A binder for this site on the Pseudomonas acyl carrier protein faces a mixed chemical surface: exposed leucine and valine side chains lie along a helix, with acidic residues and small hydroxyl groups close by. Covering the nonpolar part can also strip water from those polar neighbors, at a cost that the binder has to repay. All binding effects and structures described here were inferred by computation, and none was observed in an experiment.

Target sequence: MIMETLEQRVKRVVASELAVDLAQIGNQDSFVGNLGADSLARVELVTALETEFELTIPDDQADSLQTVQQVIDYLRQASEQAVPA

Starting design, a helical minibinder of 92 residues: SREIEAEFLRTLAKILWYRSLLRASRGEEFERWRPFFYKLHHAYEEFAEEIERILRGQRLSPRERRDYEQMLAYTRILLEVLEEIIREIEAQ

Structure prediction before any mutation:
Amino acid sequence: MIMETLEQRVKRVVASELAVDLAQIGNQDSFVGNLGADSLARVELVTALETEFELTIPDDQADSLQTVQQVIDYLRQASEQAVPA
Amino acid sequence: SREIEAEFLRTLAKILWYRSLLRASRGEEFERWRPFFYKLHHAYEEFAEEIERILRGQRLSPRERRDYEQMLAYTRILLEVLEEIIREIEAQ
Repeated sequence: MIMETLEQRVKRVVASELAVDLAQIGNQDSFVGNLGADSLARVELVTALETEFELTIPDDQADSLQTVQQVIDYLRQASEQAVPA
Repeated sequence: SREIEAEFLRTLAKILWYRSLLRASRGEEFERWRPFFYKLHHAYEEFAEEIERILRGQRLSPRERRDYEQMLAYTRILLEVLEEIIREIEAQ
């Protein structure tokens, strides 16, 4: 049985979408500055995160998600409040 | 610059690839493409606006100005392509 932490899941998606080595991703790495994401890659990443975590990230929230840690924090808060109807 | 042109061509190729996936999609898959293309259009609108602000407000070397003008021109082309795709989506 393979168990992934939230951090591990986020980094797997980031590594896949930005074509970077999973082991080289730091939590404080900026998608633009450190990981080389352009506008297309950022939209691809947000979309992949929405798919992986089965949620919708509003545009204003997506614009503020600039680092791996910020994504982790957002998803942690969203999971604490995500009670399906 | 040649690097700016190369990046533009790679981005355009990816957008056209996504368009081909959109055209092959049905049902729920198609409905997922709708917000993706709207988000992408929004992102490039913001990028174009930022480049415009840089060109108006900053001291730039002639090379820097030429590069930003090139980036802006390419971004406007990407926006035209995305707007055509969005019109295709909305015609469904």

In the starting model, binder helix 1 placed K14 against target L40 and in a salt bridge with target E44, while Y18 lay against the same glutamate and hydrogen-bonded to it. From helix 2, F36, K39 and L40 gathered around target V43, and Y44 rested on target S39. Both chains have an L40, so target residues are always labeled as such, and all others belong to the binder.

The first variant, E7D+Y18W+F36V, came out far behind the starting design in the prediction. E7 had been near the like charge of target D38, Y18 had bonded to target E44, and F36 had covered target V43. The variant could not be placed reliably on the target. Losing the tyrosine hydroxyl or shrinking the phenylalanine could each have hurt, but their effects were not separated.

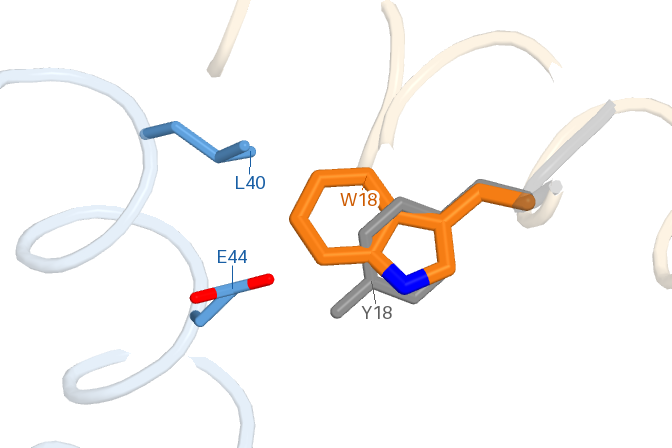
Y18W near target L40 and E44, overlaid on the earlier design's pose, with the old side chain gray, the new one orange and target residues blue. Here and below, any dashes link polar atoms that lie close in one sampled model; the description keeps to bonds found in a majority of the models.

K39R, on helix 2, was favored by the calculation. The lysine had touched target V43 and formed salt bridges with target E50 and D59. Arginine kept all of that, added packing against target V46 and donated a hydrogen bond to the backbone of target I57, in a loop. Its broad guanidinium group can donate in several directions, which probably suited a spot with two carboxylates and a backbone carbonyl within reach. This became the best design so far.

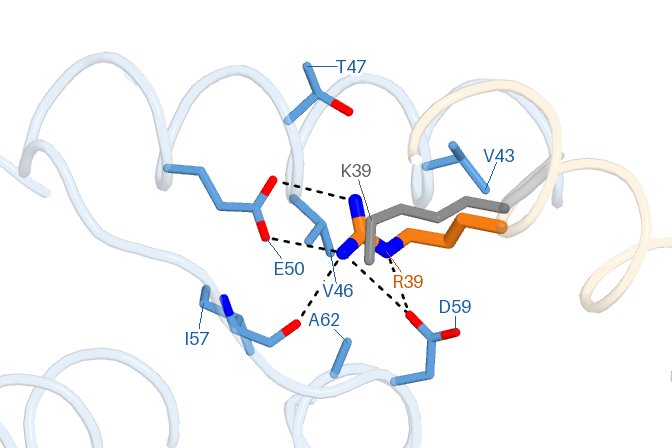
K39R among target V43, V46, E50, I57 and D59.

Adding A43Y+E46D to that design was strongly disfavored by the calculation. On helix 2, A43 had only grazed target S39 and V43, and E46 had sat near another negative charge, target D63. No dependable complex emerged. Tyrosine may have been too large for the alanine's space, and aspartate retained the negative charge, though neither mutation was tested alone.

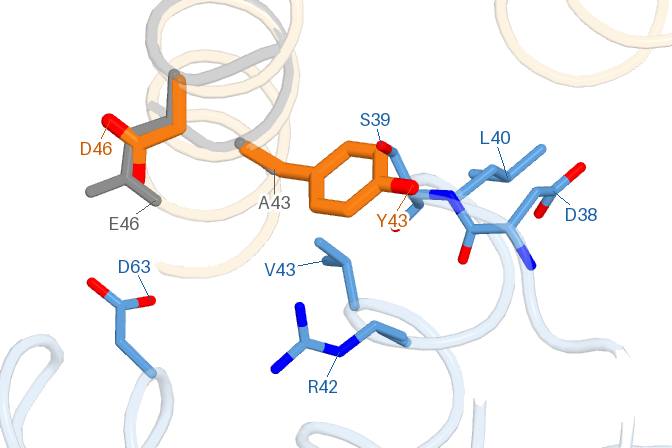
A43Y+E46D overlaid on the earlier pose, with target S39, V43 and D63.

With R32L+R39N, the design fell far behind in the prediction. R32 had made no lasting contact, whereas R39 had linked target E50, D59 and the I57 backbone. The variant's position on the target was uncertain. Asparagine is short and neutral, so loss of the R39 network is the likelier explanation.

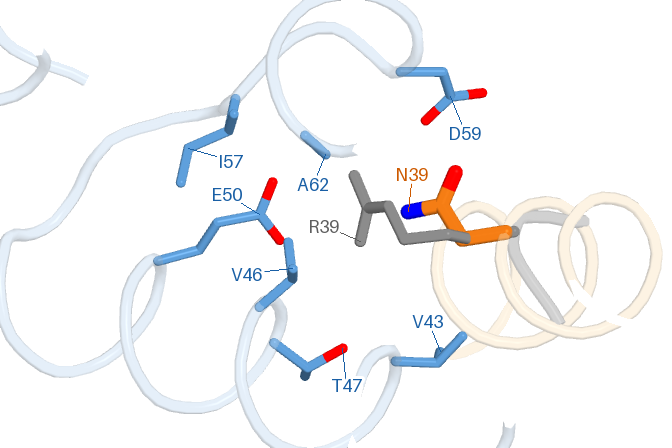
R39N superimposed on the earlier pose, near target V43, E50, I57 and D59.

The calculation also strongly disfavored R39M+L40F. Binder L40 had nestled against target L40 and V43, next to the R39 contacts, and without these two residues no convincing arrangement was found. Methionine has length but cannot form salt bridges, and phenylalanine puts a rigid ring where a smaller branched side chain had fitted. Either could have been responsible.

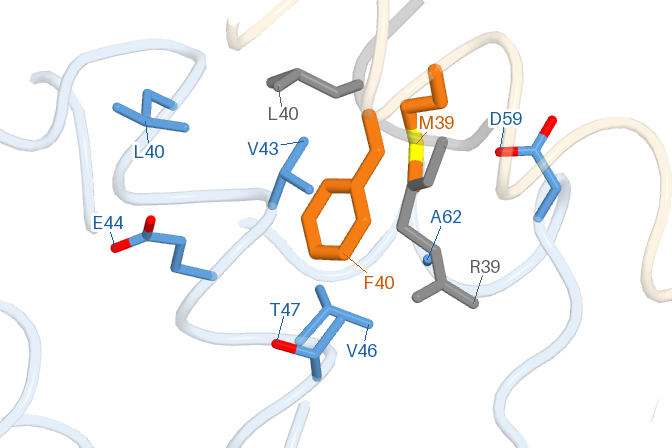
R39M+L40F with target L40, V43, V46 and D59.

W17E+Y18L+E31Q came out behind the best design so far in the prediction. Positions 17 and 31 had no persistent contact with the target before or after mutation. The visible change was at position 18, where leucine only brushed target L40 and E44 and the tyrosine's hydrogen bond and packing against that glutamate were gone. That made Y18L the leading suspect.

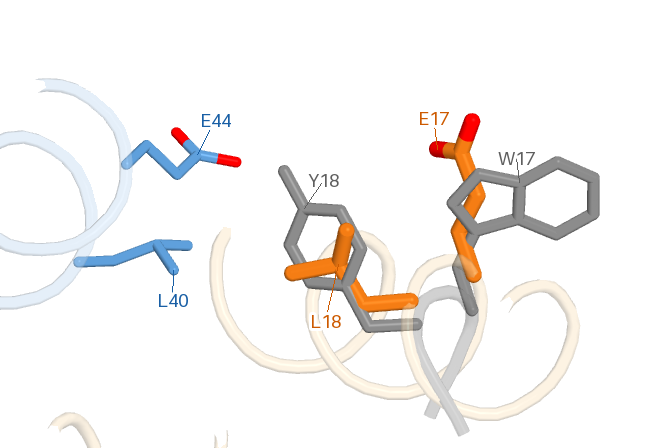
Y18L and W17E shown with target L40 and E44.

The single mutation L40Y was heavily disfavored by the calculation. Leucine had fitted against target L40 and V43, and with tyrosine there was no trustworthy docking. Since nothing else changed, the loss belongs to this position. A larger ring tipped with a hydroxyl probably matched neither the shape nor the nonpolar character of the patch.

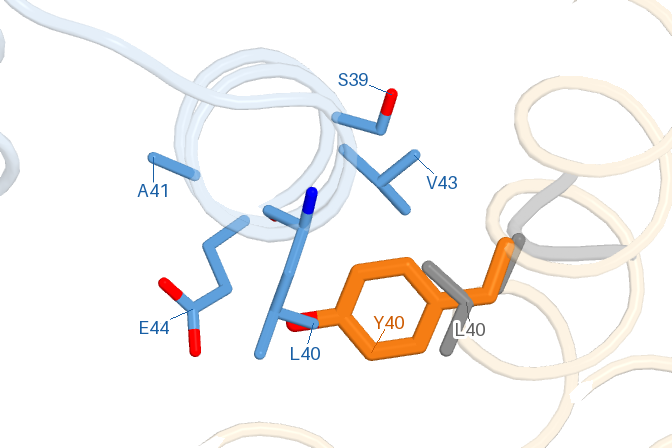
L40Y laid onto the earlier pose, beside target L40, V43 and E44.

K14W, on helix 1, landed far behind in the prediction. Lysine had done two jobs, laying its hydrocarbon stem on target L40 and pairing its charged tip with target E44. The tryptophan variant had no well-defined placement. An indole offers ample nonpolar surface, but it cannot replace the salt bridge, and its bulk may have been hard to accommodate.

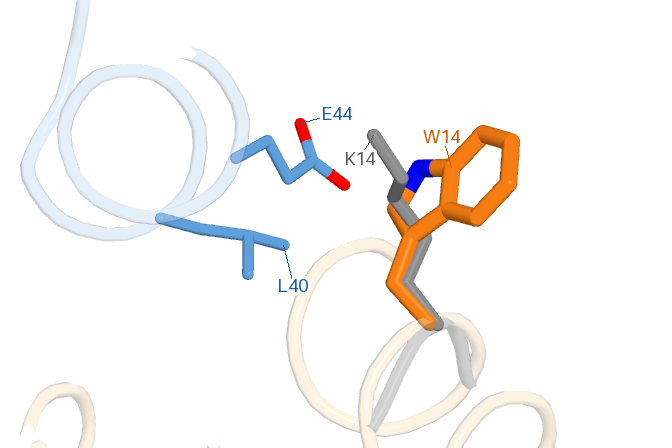
K14W overlaid on the earlier pose, next to target L40 and E44.

K14L+R32A+R39K was strongly disfavored by the calculation. It removed the charge that had paired with target E44, trimmed the unengaged R32 and restored the lysine that had earlier lacked contacts with target V46 and I57. No reliable new contacts could be read. Because K39 had supported a complex in the starting design, K14L plausibly contributed, although it was not isolated.

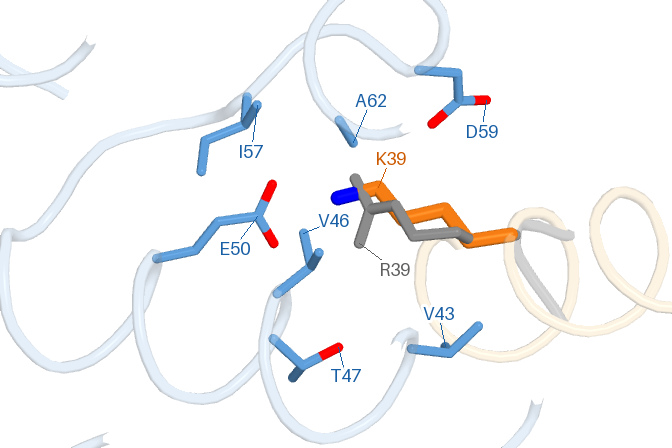
R39K on the earlier pose, among target V43, V46, E50, I57 and D59.

The prediction put R39W+L40I+H42N far behind the best design so far. These helix 2 positions had supplied the salt bridges to target E50 and D59, the packing on target L40 and V43, and a hydrogen bond from H42 to target D63. With all three changed, the model gave no credible complex. Isoleucine branches closer to the backbone than leucine and may pack differently, but this variant says little about that swap by itself.

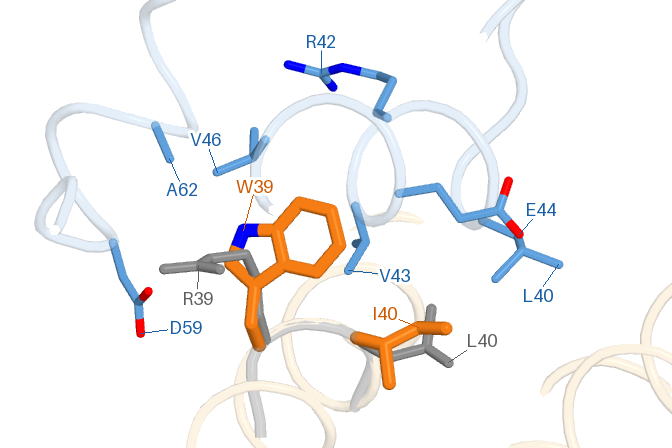
R39W and L40I superimposed on the earlier pose, with target L40, V43, V46 and D59.

Y18L alone was disfavored by the calculation. As in the earlier triple mutation, a tyrosine that had lain against target E44 and hydrogen-bonded to it became a leucine that hardly reached target L40 or E44. This mutation was therefore enough to weaken predicted binding, probably because leucine is shorter and offers a carboxylate no donor.

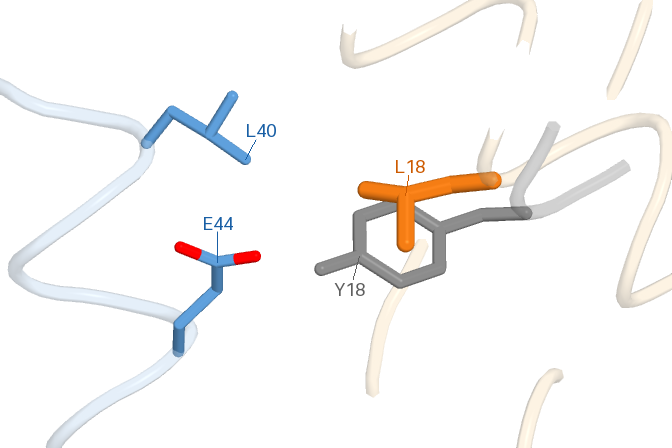
Y18L beside target L40 and E44.

L40R came out far behind in the prediction. The leucine's contacts with target L40 and V43 gave way to a complex too uncertain to interpret. Although the target is acidic overall, this position faced hydrocarbon, where burying a long charged side chain would likely be costly.

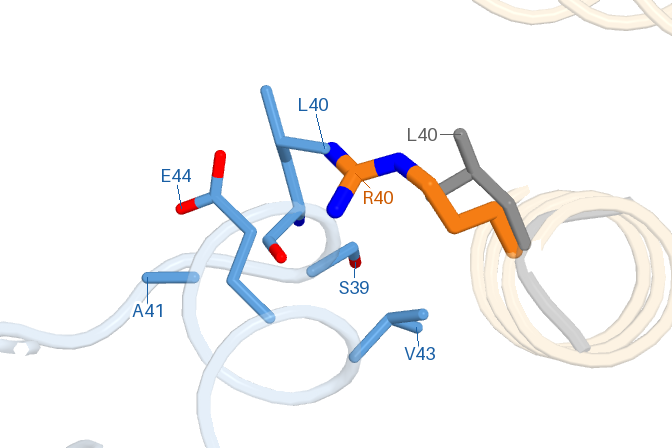
L40R laid onto the earlier pose, near target L40, V43 and E44.

R32Q+L40F was heavily disfavored by the calculation as well. R32 had no stable partner to lose, while L40 had sat on the target's nonpolar patch, and the variant found no dependable fit. Here phenylalanine appeared with R39 intact, which strengthened the suspicion that a ring fits poorly at position 40, without excluding an effect of R32Q.

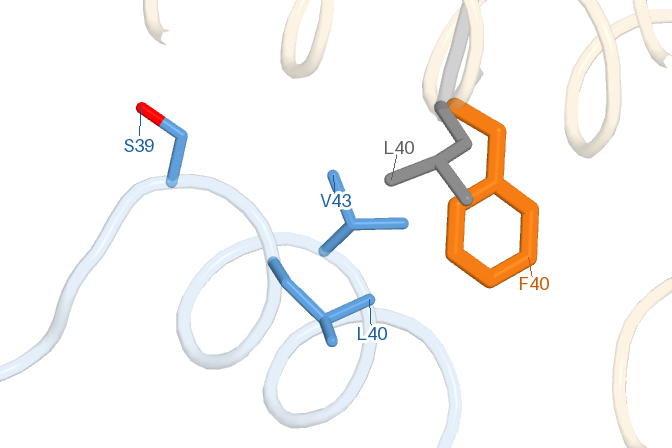
L40F with target S39, L40 and V43.

H42R+F47D, both on helix 2, came out ahead in the prediction. Histidine had hydrogen-bonded to target D63, and arginine instead formed salt bridges with both target D59 and D63. Phenylalanine had only skimmed target S39, whereas aspartate made a hydrogen bond to it. Each new side chain seemed a better chemical match for its polar neighbors, so the credit cannot be assigned to just one. Both joined K39R in the best design so far.

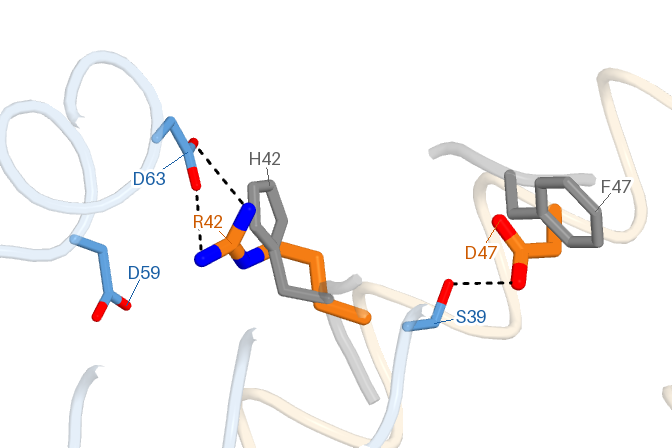
H42R+F47D with target S39, D59 and D63.

On that background, L40Y+R42N was strongly disfavored by the calculation. It replaced the leucine lying on target L40 and V43 and removed the charge paired with target D59 and D63, leaving no clear binding geometry. L40Y had already caused a large predicted loss alone, so the added cost of R42N could not be judged.

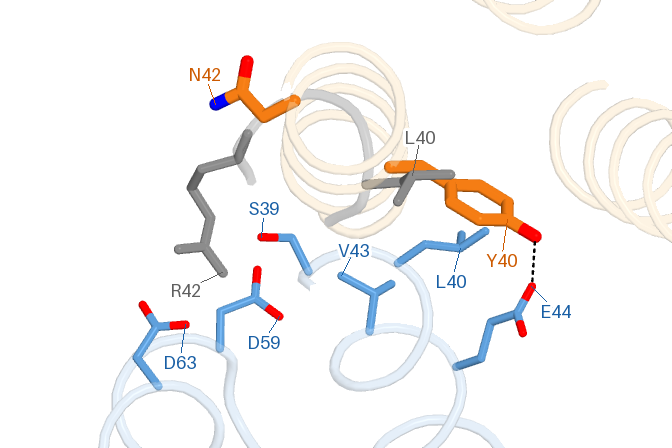
L40Y+R42N with target L40, V43, D59 and D63.

The calculation favored R32K+P35R+M71R. None of the three original residues had held a steady contact with the target. Afterward, K32 rested against target T47, and R35 formed a salt bridge with target E50 while lying against target T56. R71, on helix 3, remained unengaged. The gain plausibly came from extending the interface along helix 2, and replacing proline may also have helped that helix, but the contributions were not separated. All three mutations were carried forward.

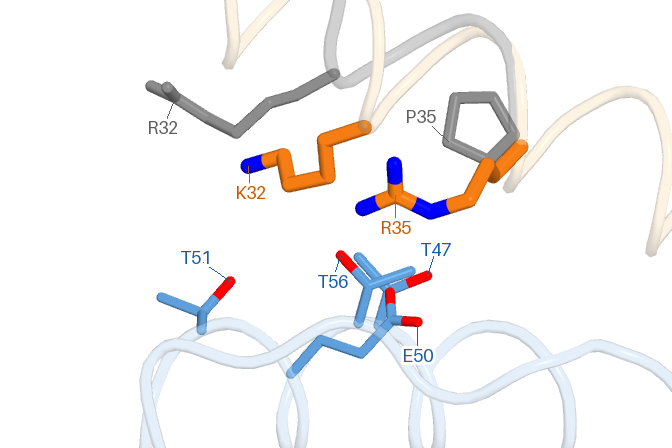
P35R and R32K near target T47, E50, T51 and T56.

L40K+D47A fell far behind this new best design in the prediction. Lysine brought a charge to the position facing target L40 and V43, and alanine removed the group that had bonded to target S39. The variant could not be positioned with confidence. The result resembled that of L40R, though the missing hydrogen bond may have added to it.

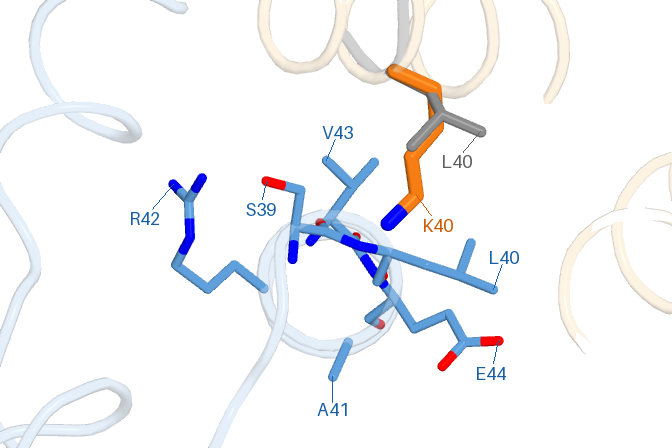
L40K overlaid on the earlier pose, beside target S39, L40 and V43.

T11W+Y18H+Y44L came out about level in the prediction. On helix 1, T11 had touched target L40, and tryptophan kept that contact, spread over target D38 and S39, and hydrogen-bonded to the aspartate. H18 still lay against target E44 but lacked the tyrosine's hydrogen bond, and L44 lost the contact Y44 had made with target S39. Elsewhere, K32 gained a hydrogen bond to target T51, W33 met target T47, and E7 came near the like charge of target D38. Gains and losses may have canceled, and the mutations were not kept.

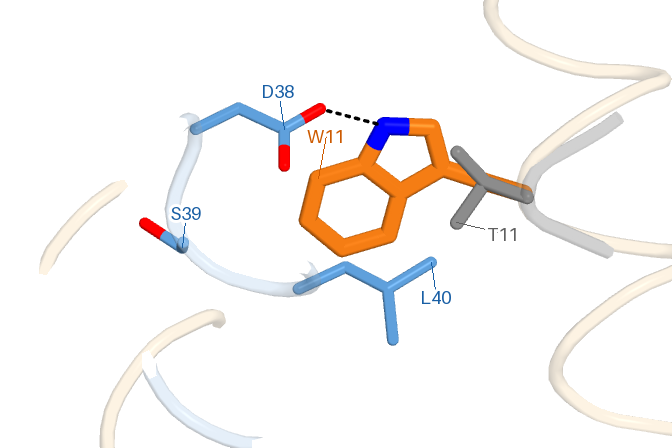
T11W with target D38, S39 and L40.

The best design overall carried R32K+P35R+K39R+H42R+F47D+M71R. It came out far ahead of the starting design in the prediction, with a confidently modeled interface.

Its sequence: SREIEAEFLRTLAKILWYRSLLRASRGEEFEKWRRFFYRLHRAYEEDAEEIERILRGQRLSPRERRDYEQRLAYTRILLEVLEEIIREIEAQ

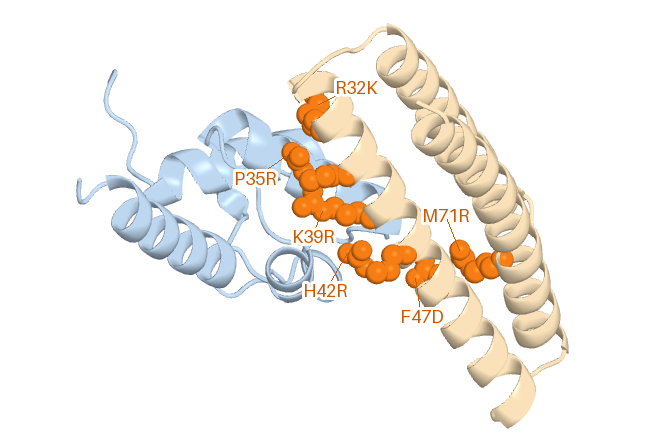
The whole final complex, with the target pale blue, the binder pale orange and side chains that differ from the start shown as orange spheres.

For this target, the predictions favored a compact nonpolar center surrounded by well-placed polar partners. At the center, binder L40 lay on target L40 and V43, with F36 alongside. Leucine was the preferred side chain at position 40: tyrosine and arginine were each strongly disfavored alone, as was every combination containing phenylalanine, isoleucine or lysine there. On helix 1, target E44 was best served by K14, with its nonpolar stem and positive tip, and by Y18, with its ring and hydroxyl.

Along helix 2, the predictions favored long, positive side chains facing target E50, D59 and D63. The clearest case was R39, which also reached the loop backbone. R35 and R42 fitted the same pattern but arrived with other mutations, as did K32 against target T47 and the hydrogen-bond acceptor D47 at target S39. The changes to avoid, by these calculations, were rings or charges at position 40, nonpolar replacements for K14 or Y18 and, less certainly, neutral residues at position 39 or bulk at position 43.